Student: The target is shikimate kinase from Campylobacter iguaniorum: MSTQNIVLSGFMGSGKSTIAKALATNLDKFMLDCDYILEGFNAMKAKDMRAKFGDLAFKISQEKMFLFLKNSVKNSVIATGGNMHWLSLNELGVNFYLKTSFETIIDRLSKDKNELEKRPIFQDMQKACKLHVQTQDKFSQMADFTIVTDDKSIELVKDEILNLIKEKL

The starting binder is a nanobody, numbered sequentially rather than by an antibody scheme: EVQLQASGGGLVQAGGSLRLSCAASRSNLEFYVAGWYRQAPGKQRELVASIALLDSTRYPDSVKGRFAISRDNAENTVYLQMNSLKPEDTAVYYCNTEYSDFNEFWGQGTQVTVSS

Here is the predicted structure of the unmutated complex.
């Protein structure tokens, strides 16, 4: 059996963590959530880390985690952070890019107040939209597979990924 | 605000090598993710190489194994070593840096022309 990791990438609000949990359960694999790993490493939430120590320190912790995952982690499902586009995520394993339009992301976040509050970038929608546009090509360029999530249920997205795993891996 | 000066372009025959330099001023490059991009006429600008804060690197498949990005913090300069050049590598090459996801700083382009 392959020891490659299954990697989910995409912009904030694309559903990476939810899909990763469903995949890991179906595949009987550990699920690693990069946001939670960083929270543990930094002993605080991402927004608090950035507020207290700045963006530079946060990016350094992201890269430390990336190098650990790349060099030491196998046979897992990894949900990457939504702003990790500057790291070569396809080096972590087989990379499924969850491509989600900005409109769909905003619609999903508007229905869950807690998710919106976790992500300060969405306090400025013009900046959030600009970032979504700027990073889309970066995510796409490192994708082994691109999964459009617009107008699809979590179950449908999960099944598409499972079929690709069975057919191509 | 970082100021960037790219240099080292020129005309080279296929199979040759060039080394591009991107010197920074007004801030130290060690605090930035740095990258090289290229744009051929009529095409979109594309990433060619980047180097992160702990020196992890990223390359698209089109240049992987042929191009190498490096950083010299003492000289405050980022380099792109380009080997085994092909005519399709012909483009204007730009360096950039970013401190945060919103603040990118770009140098002036330097022309690289690879003749067959």
């Amino acid at each position: 059996m392959s020891t490659q990791n299954i990697v989910l990438s995409g912009f904030m609000g694309s559903g990476k963590s939810t899909i990763a949990k469903a995949l890991a359960t179906n595949l009987d694999k550990f699920m690693l959530d990069c946001d939670y790993i960083l929270e543990g490493f930094n002993a605080m939430k991402a927004k608090d880390m950035r507020a207290k120590f700045g963006d530079l320190a946060f990016k350094i912790s992201q890269e430390k985690m990336f190098l650990f995952l790349k060099n030491s982690v196998k046979n897992s499902v990894i949900a990457t952070g939504g702003n990790m586009h500057w790291l070569s995520l396809n080096e972590l394993g087989v990379n499924f890019y969850l491509k989600t339009s900005f409109e769909t992301i905003i619609d999903r976040l508007s229905k869950d107040k807690n998710e919106l509050e976790k992500r300060p970038i969405f306090q400025d929608m013009q900046k959030a939209c600009k970032l979504h546009v700027q990073t889309q090509d970066k995510f796409s360029q490192m994708a082994d597979f691109t999964i459009v999530t617009d107008d699809k249920s979590i179950e449908l997205v999960k099944d598409e990924i499972l079929n690709l795993i069975k057919e191509k891996l | 605000e970082v100021q960037l000066q790219a240099s080292g372009g020129g005309l080279v025959q296929a199979g040759g090598s060039l080394r591009l330099s991107c010197a920074a001023s007004r801030s130290n490059l060690e605090f930035y993710v740095a990258g090289w991009y290229r744009q051929a006429p009529g095409k979109q600008r594309e990433l060619v190489a980047s180097i992160a804060l702990l020196d992890s690197t990223r390359y698209p498949d089109s240049v992987k194994g042929r191009f190498a990005i490096s950083r010299d913090n003492a000289e405050n300069t980022v380099y792109l070593q380009m080997n085994s050049l092909k005519p399709e590598d012909t483009a204007v090459y730009y360096c950039n840096t970013e401190y945060s996801d919103f603040n990118e700083f770009w140098g002036q382009g330097t022309q690289v022309t690879v003749s067959s």

Which site are we considering?

Tutor: A surface where the target's helices present Leu56, Lys59, Ile60, Glu63, Leu131, Gln134, Lys138 and Met142, beside a loop carrying His85 and Trp86. All structures and binding outcomes here are computed, and none is measured.

Student: Should Ala52Arg with Asp101Trp be considered a downgrade from the starting binder?

Tutor: Yes, a predicted downgrade. The mutations lie in CDR2 and CDR3, but neither binder docks convincingly, so contacts cannot explain it. The starting sequence remains the parent, our best design so far.

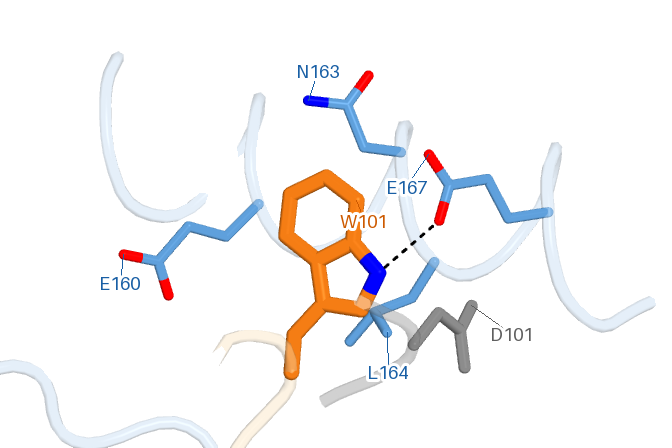
Asp101Trp near target Glu160, Asn163, Leu164 and Glu167, with the parent laid onto the mutant's pose, the old side chain gray, the new orange and target residues blue. These views use one predicted model apiece and draw its polar contacts as dashes; a bond that most other predictions lack is treated as absent in the text.

Student: Could Phe31Leu with Ser50Asp give a tighter hold?

Tutor: No, the modelled hold is looser. CDR1 loses an aromatic ring and CDR2 gains a charge, but there is still no reliable pose to interpret.

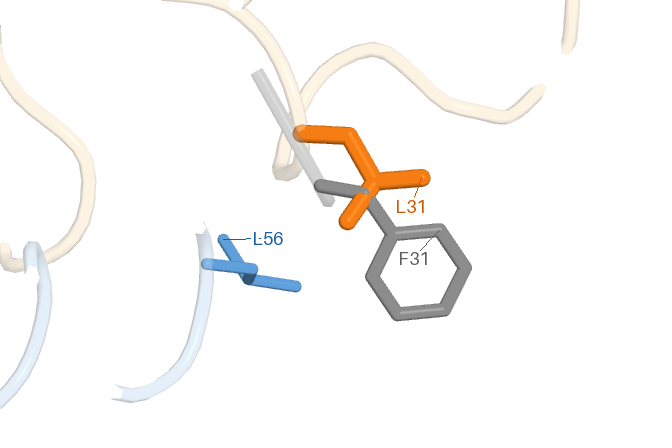
Phe31Leu beside target Leu56.

Student: Tell me whether Ala34Pro affects binding.

Tutor: It seems to: predicted binding improves, and this becomes the parent. The binder now takes a definite pose, although Pro34 in CDR1 makes no consistent target contact. Proline restricts the backbone, so it may help by shaping the loop.

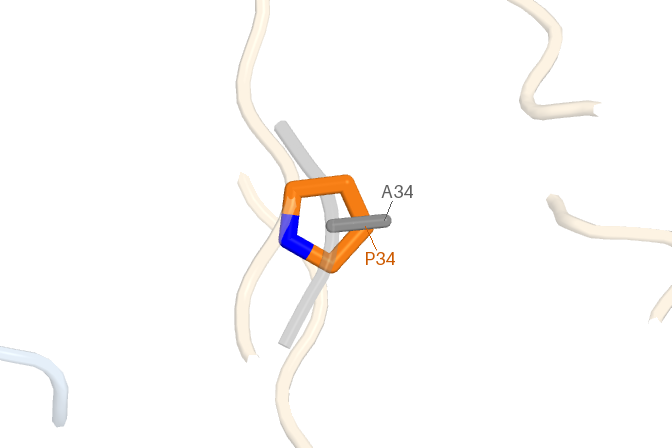
Ala34Pro, with no target residue close enough to draw.

Student: Imagine the parent with only Asp101Glu and Phe102Ile added. How would its affinity compare?

Tutor: Expected affinity is comparable, so the parent stays. In CDR3, residue 101 switches its salt bridge from target Lys127 to Arg50. Phe102 lies against target Asn83, His85 and Leu131, with a backbone hydrogen bond to Gln134, whereas isoleucine meets Lys127 and Leu131. These exchanges may roughly cancel.

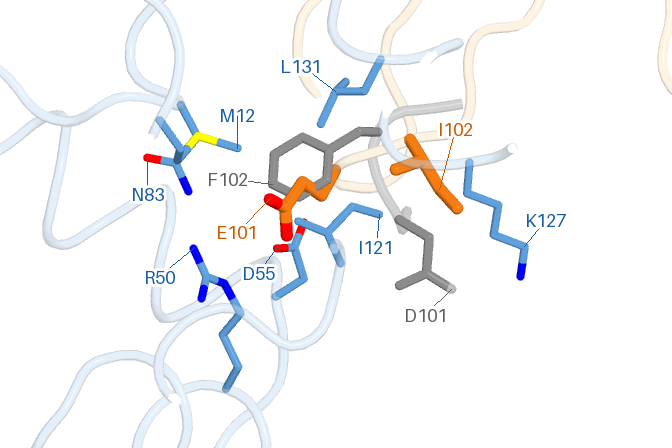
Asp101Glu and Phe102Ile among target Arg50, Asn83, Lys127 and Leu131.

Student: Would Asp55Leu count as a downgrade?

Tutor: Yes, it is predicted to be one. The binder's Asp55, in CDR2, only grazes target Glu63, yet leucine leaves the pose uncertain. So light a contact hardly explains the loss.

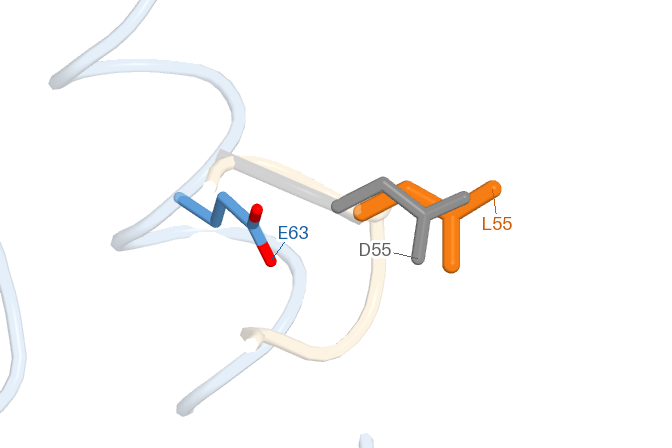
Asp55Leu beside target Glu63.

Student: Could Asp55Gly tighten the hold?

Tutor: No, the computed hold stays similar, and Asp55 is retained. Glycine replaces the glancing contact with a backbone hydrogen bond to target Glu63. Aspartate and glycine both suit turns better than leucine, so loop shape may matter more here than charge.

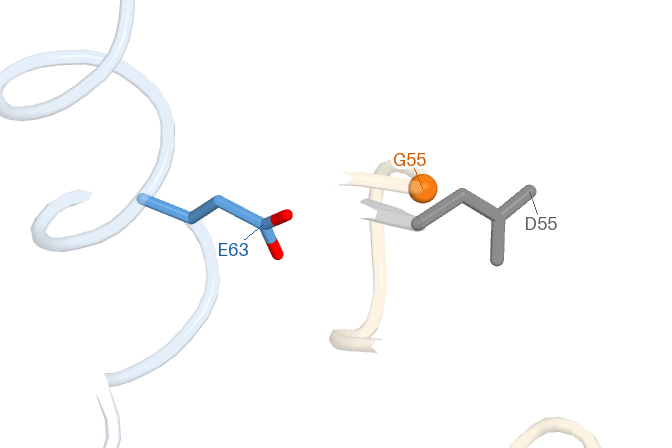
Asp55Gly beside target Glu63.

Student: Does Ala52Gly with Tyr59Arg affect binding?

Tutor: Apparently: modelled binding improves, and both carry forward. Ala52 rests on target Trp86, while glycine only brushes Trp86 and Glu63. Arg59 just reaches target Met142, where tyrosine had no lasting contact. Elsewhere in CDR2, Ser56 now meets target Glu63, and Arg58 meets Trp86 and Leu87. The loop may settle closer, though neither mutation can be credited alone.

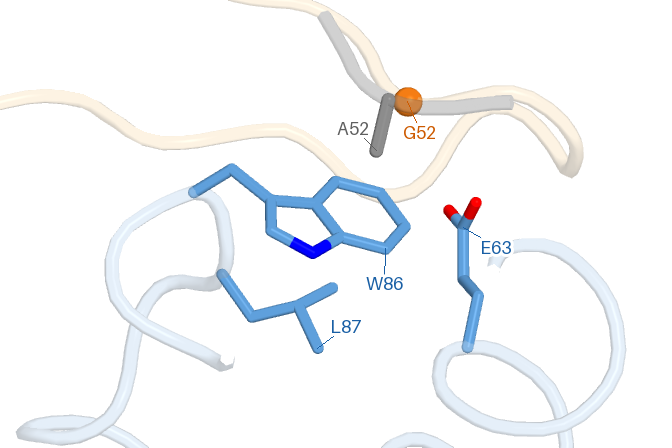
Ala52Gly near target Glu63, Trp86 and Leu87.

Student: Suppose we add Gly52Leu and Leu53Ile. How does affinity compare?

Tutor: It is predicted to be lower than the parent's. Leu52 presses against target Glu63 and Trp86, Ile53 keeps leucine's contacts and adds Trp86, and binder Arg58 gains hydrogen bonds. However, binder Leu54 leaves target Lys64 and Leu67, and binder Ser56 loses its backbone bond to Glu63. Those losses may outweigh the gains.

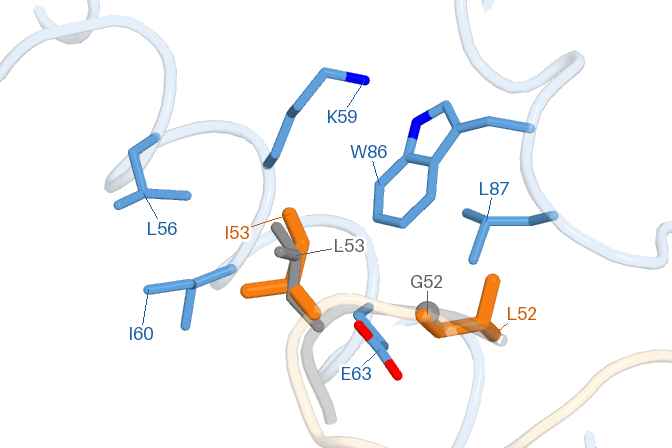
Gly52Leu and Leu53Ile among target Leu56, Lys59, Ile60, Glu63 and Trp86.

Student: Is Ser56Phe with Phe102Val a downgrade?

Tutor: Yes, a large predicted one, with no dependable pose. Ser56 hydrogen-bonds to target Glu63 through both backbone and side chain, and touches Phe66. Phenylalanine lacks that hydroxyl and may crowd the spot. Valine also shortens a side chain that rests on target Lys127 and Leu131 in this parent, so either could contribute.

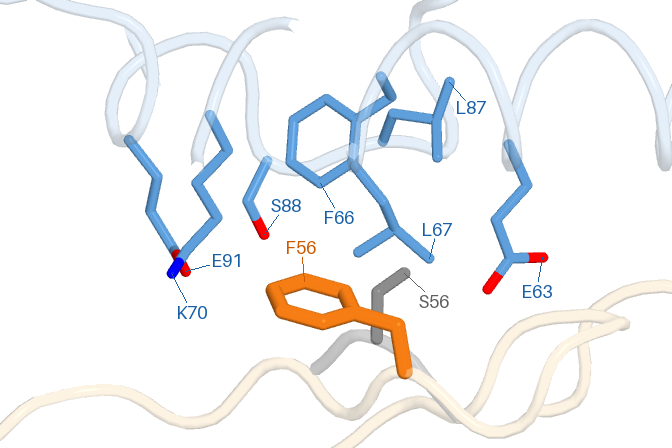
Ser56Phe among target Glu63, Phe66, Leu67 and Leu87.

Student: Might Arg58Val give a firmer grip?

Tutor: No, a looser one is expected. Valine keeps the packing against target Leu87, Ser88 and Met142, but loses Trp86 and the hydrogen bond to the His85 backbone. Arginine's reach and hydrogen-bonding tip probably both suit this target loop.

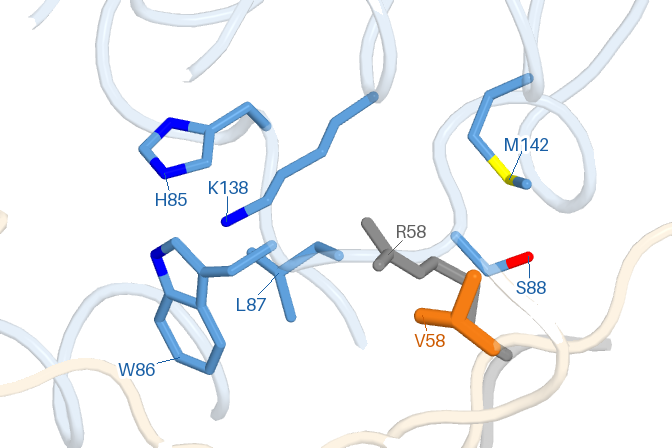
Arg58Val near target His85, Trp86, Leu87, Ser88 and Met142.

Student: Tell me whether Gly52Asn changes binding.

Tutor: It seems to: computed binding weakens sharply. Glycine sits lightly against target Glu63 and Trp86, and with asparagine the binder finds no convincing placement. A polar amide may be hard to accommodate there.

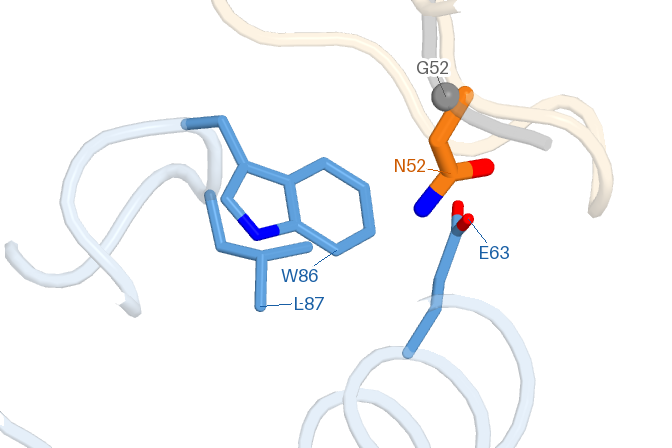
Gly52Asn, laid onto the parent's pose, near target Glu63, Trp86 and Leu87.

Student: Imagine a mutant differing only by Leu53Arg. What of its affinity?

Tutor: Predicted affinity is far lower, and the pose becomes unreliable. Leu53 nestles against target Leu56, Lys59 and Ile60 while its backbone bonds to Glu63. Arginine would bring positive charge onto a largely hydrophobic patch beside a lysine, a likely mismatch.

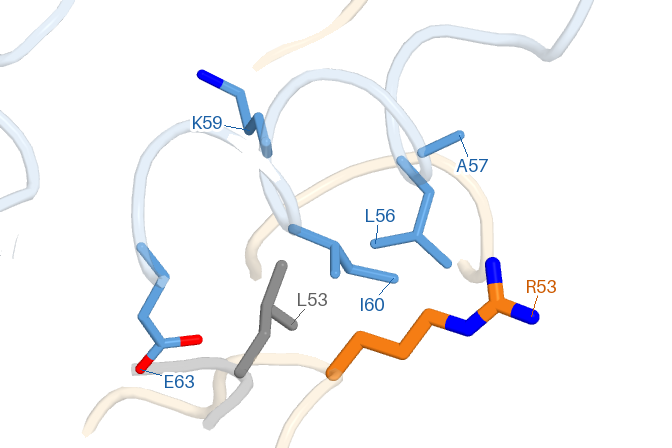
Leu53Arg among target Leu56, Lys59, Ile60 and Glu63.

Student: Should Gly52Ser be considered a downgrade?

Tutor: Yes, a severe one in the predictions, with no clear pose preserving the light contact with target Glu63 and Trp86. Size alone cannot explain it, since binders with alanine or leucine here still dock. Serine and asparagine together suggest that polarity is poorly tolerated.

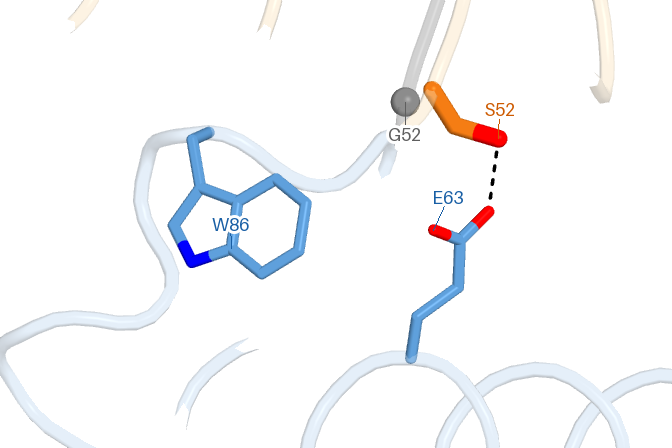
Gly52Ser beside target Glu63 and Trp86.

Student: Could Tyr99Gly with Ser100Ala tighten the hold?

Tutor: Yes, the modelled hold is tighter, giving a new parent. Tyr99 only skims target Leu56 and Lys59, and glycine still skims Lys59. Ser100 has no stable partner, whereas alanine lies against target Asp55 and Leu56. Binder Glu104 also gains contact with target Gln134. Together the mutations may let CDR3 sit closer.

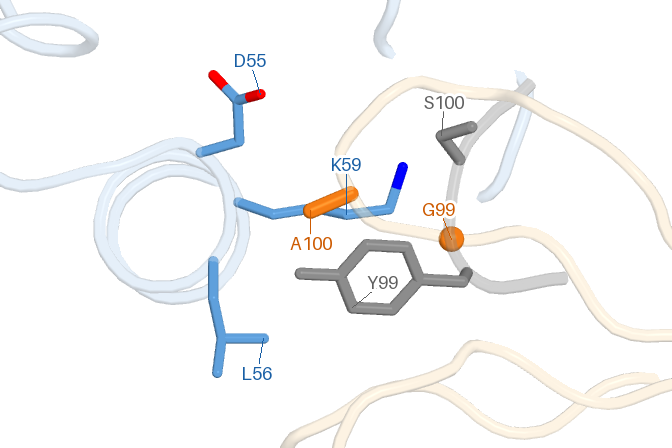
Tyr99Gly and Ser100Ala near target Asp55, Leu56 and Lys59.

Student: Does Val33Asp with Arg59Trp make a difference?

Tutor: It appears to: predicted binding weakens greatly, and docking becomes uncertain. Val33 in CDR1 leans on target Lys59 and Trp86, while binder Arg59 hardly reaches Met142. Burying a carboxylate against Trp86 could be costly, but the bulky new tryptophan may share the blame.

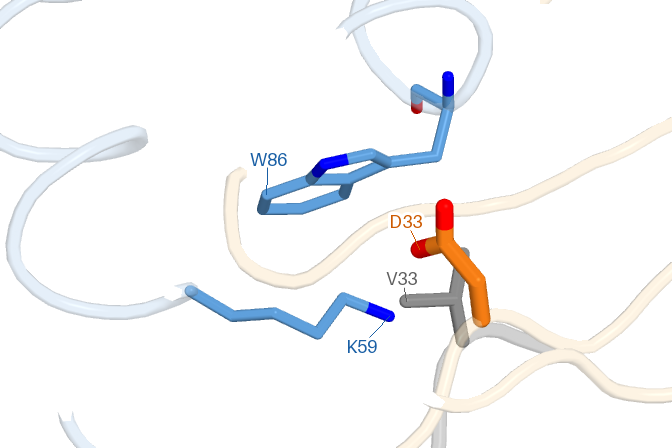
Val33Asp beside target Lys59 and Trp86.

Student: Picture the parent with just Phe102Asn. How would affinity compare?

Tutor: Higher affinity is predicted, and the mutation is kept. Asparagine retains the packing against target Leu131 and the backbone bond to Gln134, but gives up the ring's contacts with Asn83 and His85. The contacts do not explain the gain, though a smaller polar residue may fit this spot more easily.

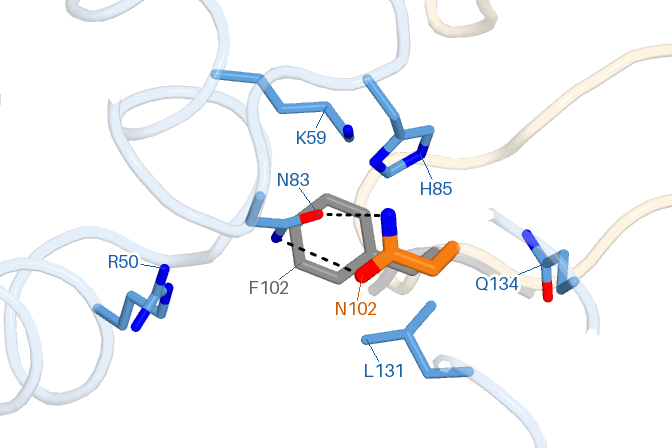
Phe102Asn among target Asn83, His85, Leu131 and Gln134.

Student: Would Ser50Thr with Arg59Leu be a downgrade?

Tutor: Yes, a computed downgrade. Before and after, binder residue 50 only brushes target Trp86, and residue 59 only brushes Met142. Binder Lys64 even gains a salt bridge to target Glu91, so the contacts leave this result unexplained.

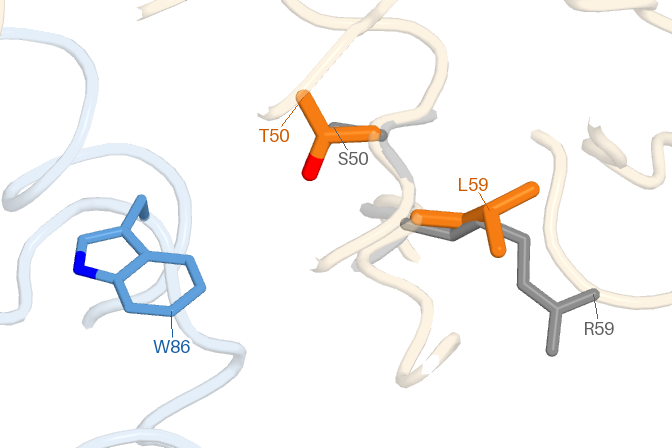
Ser50Thr and Arg59Leu with target Trp86.

Student: Which design comes out best overall?

Tutor: The one carrying Ala34Pro, Ala52Gly, Tyr59Arg, Tyr99Gly, Ser100Ala and Phe102Asn. It has a confidently modelled interface and is predicted to bind far better than the start: EVQLQASGGGLVQAGGSLRLSCAASRSNLEFYVPGWYRQAPGKQRELVASIGLLDSTRRPDSVKGRFAISRDNAENTVYLQMNSLKPEDTAVYYCNTEGADNNEFWGQGTQVTVSS

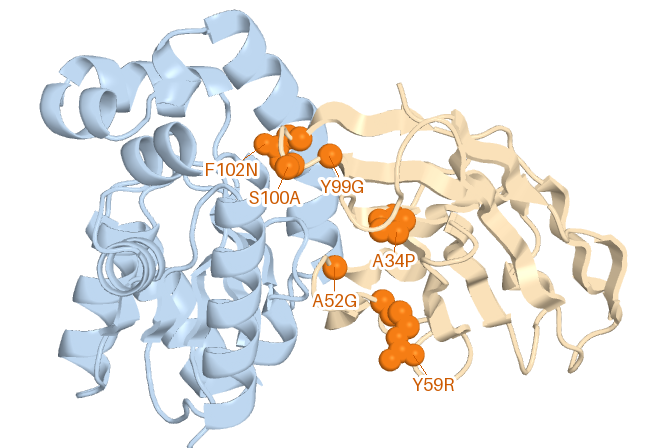
The whole final complex, with the target pale blue, the binder pale orange and side chains that differ from the start as orange spheres.

Student: What does this target want from a binder?

Tutor: The predictions favor a CDR2 that pairs hydrophobic packing with hydrogen bonds. Binder Leu53 and Leu54 cover the target helix around Ile60, and their backbones join the small, hydroxyl-bearing Ser56 in bonding to target Glu63. The long Arg58 reaches the target's His85 to Ser88 loop. In CDR1, hydrophobic Phe31 and Val33 cover target Leu56 and Trp86, with Pro34 probably helping indirectly, while framework Leu47 and Pro60 meet target Gln141 and Met142.

In CDR3, they favor small residues at 99 and 100 and asparagine at 102. Acidic side chains answer the target's lysines: binder Glu98 pairs with Lys59 and Lys138, and Glu104 with Lys138.

They favor keeping glycine at binder position 52, and avoiding polar side chains there, arginine at 53, leucine at 55 and valine at 58. Bulk at 56 and negative charge at 33 also look risky, although that evidence comes only from paired mutations.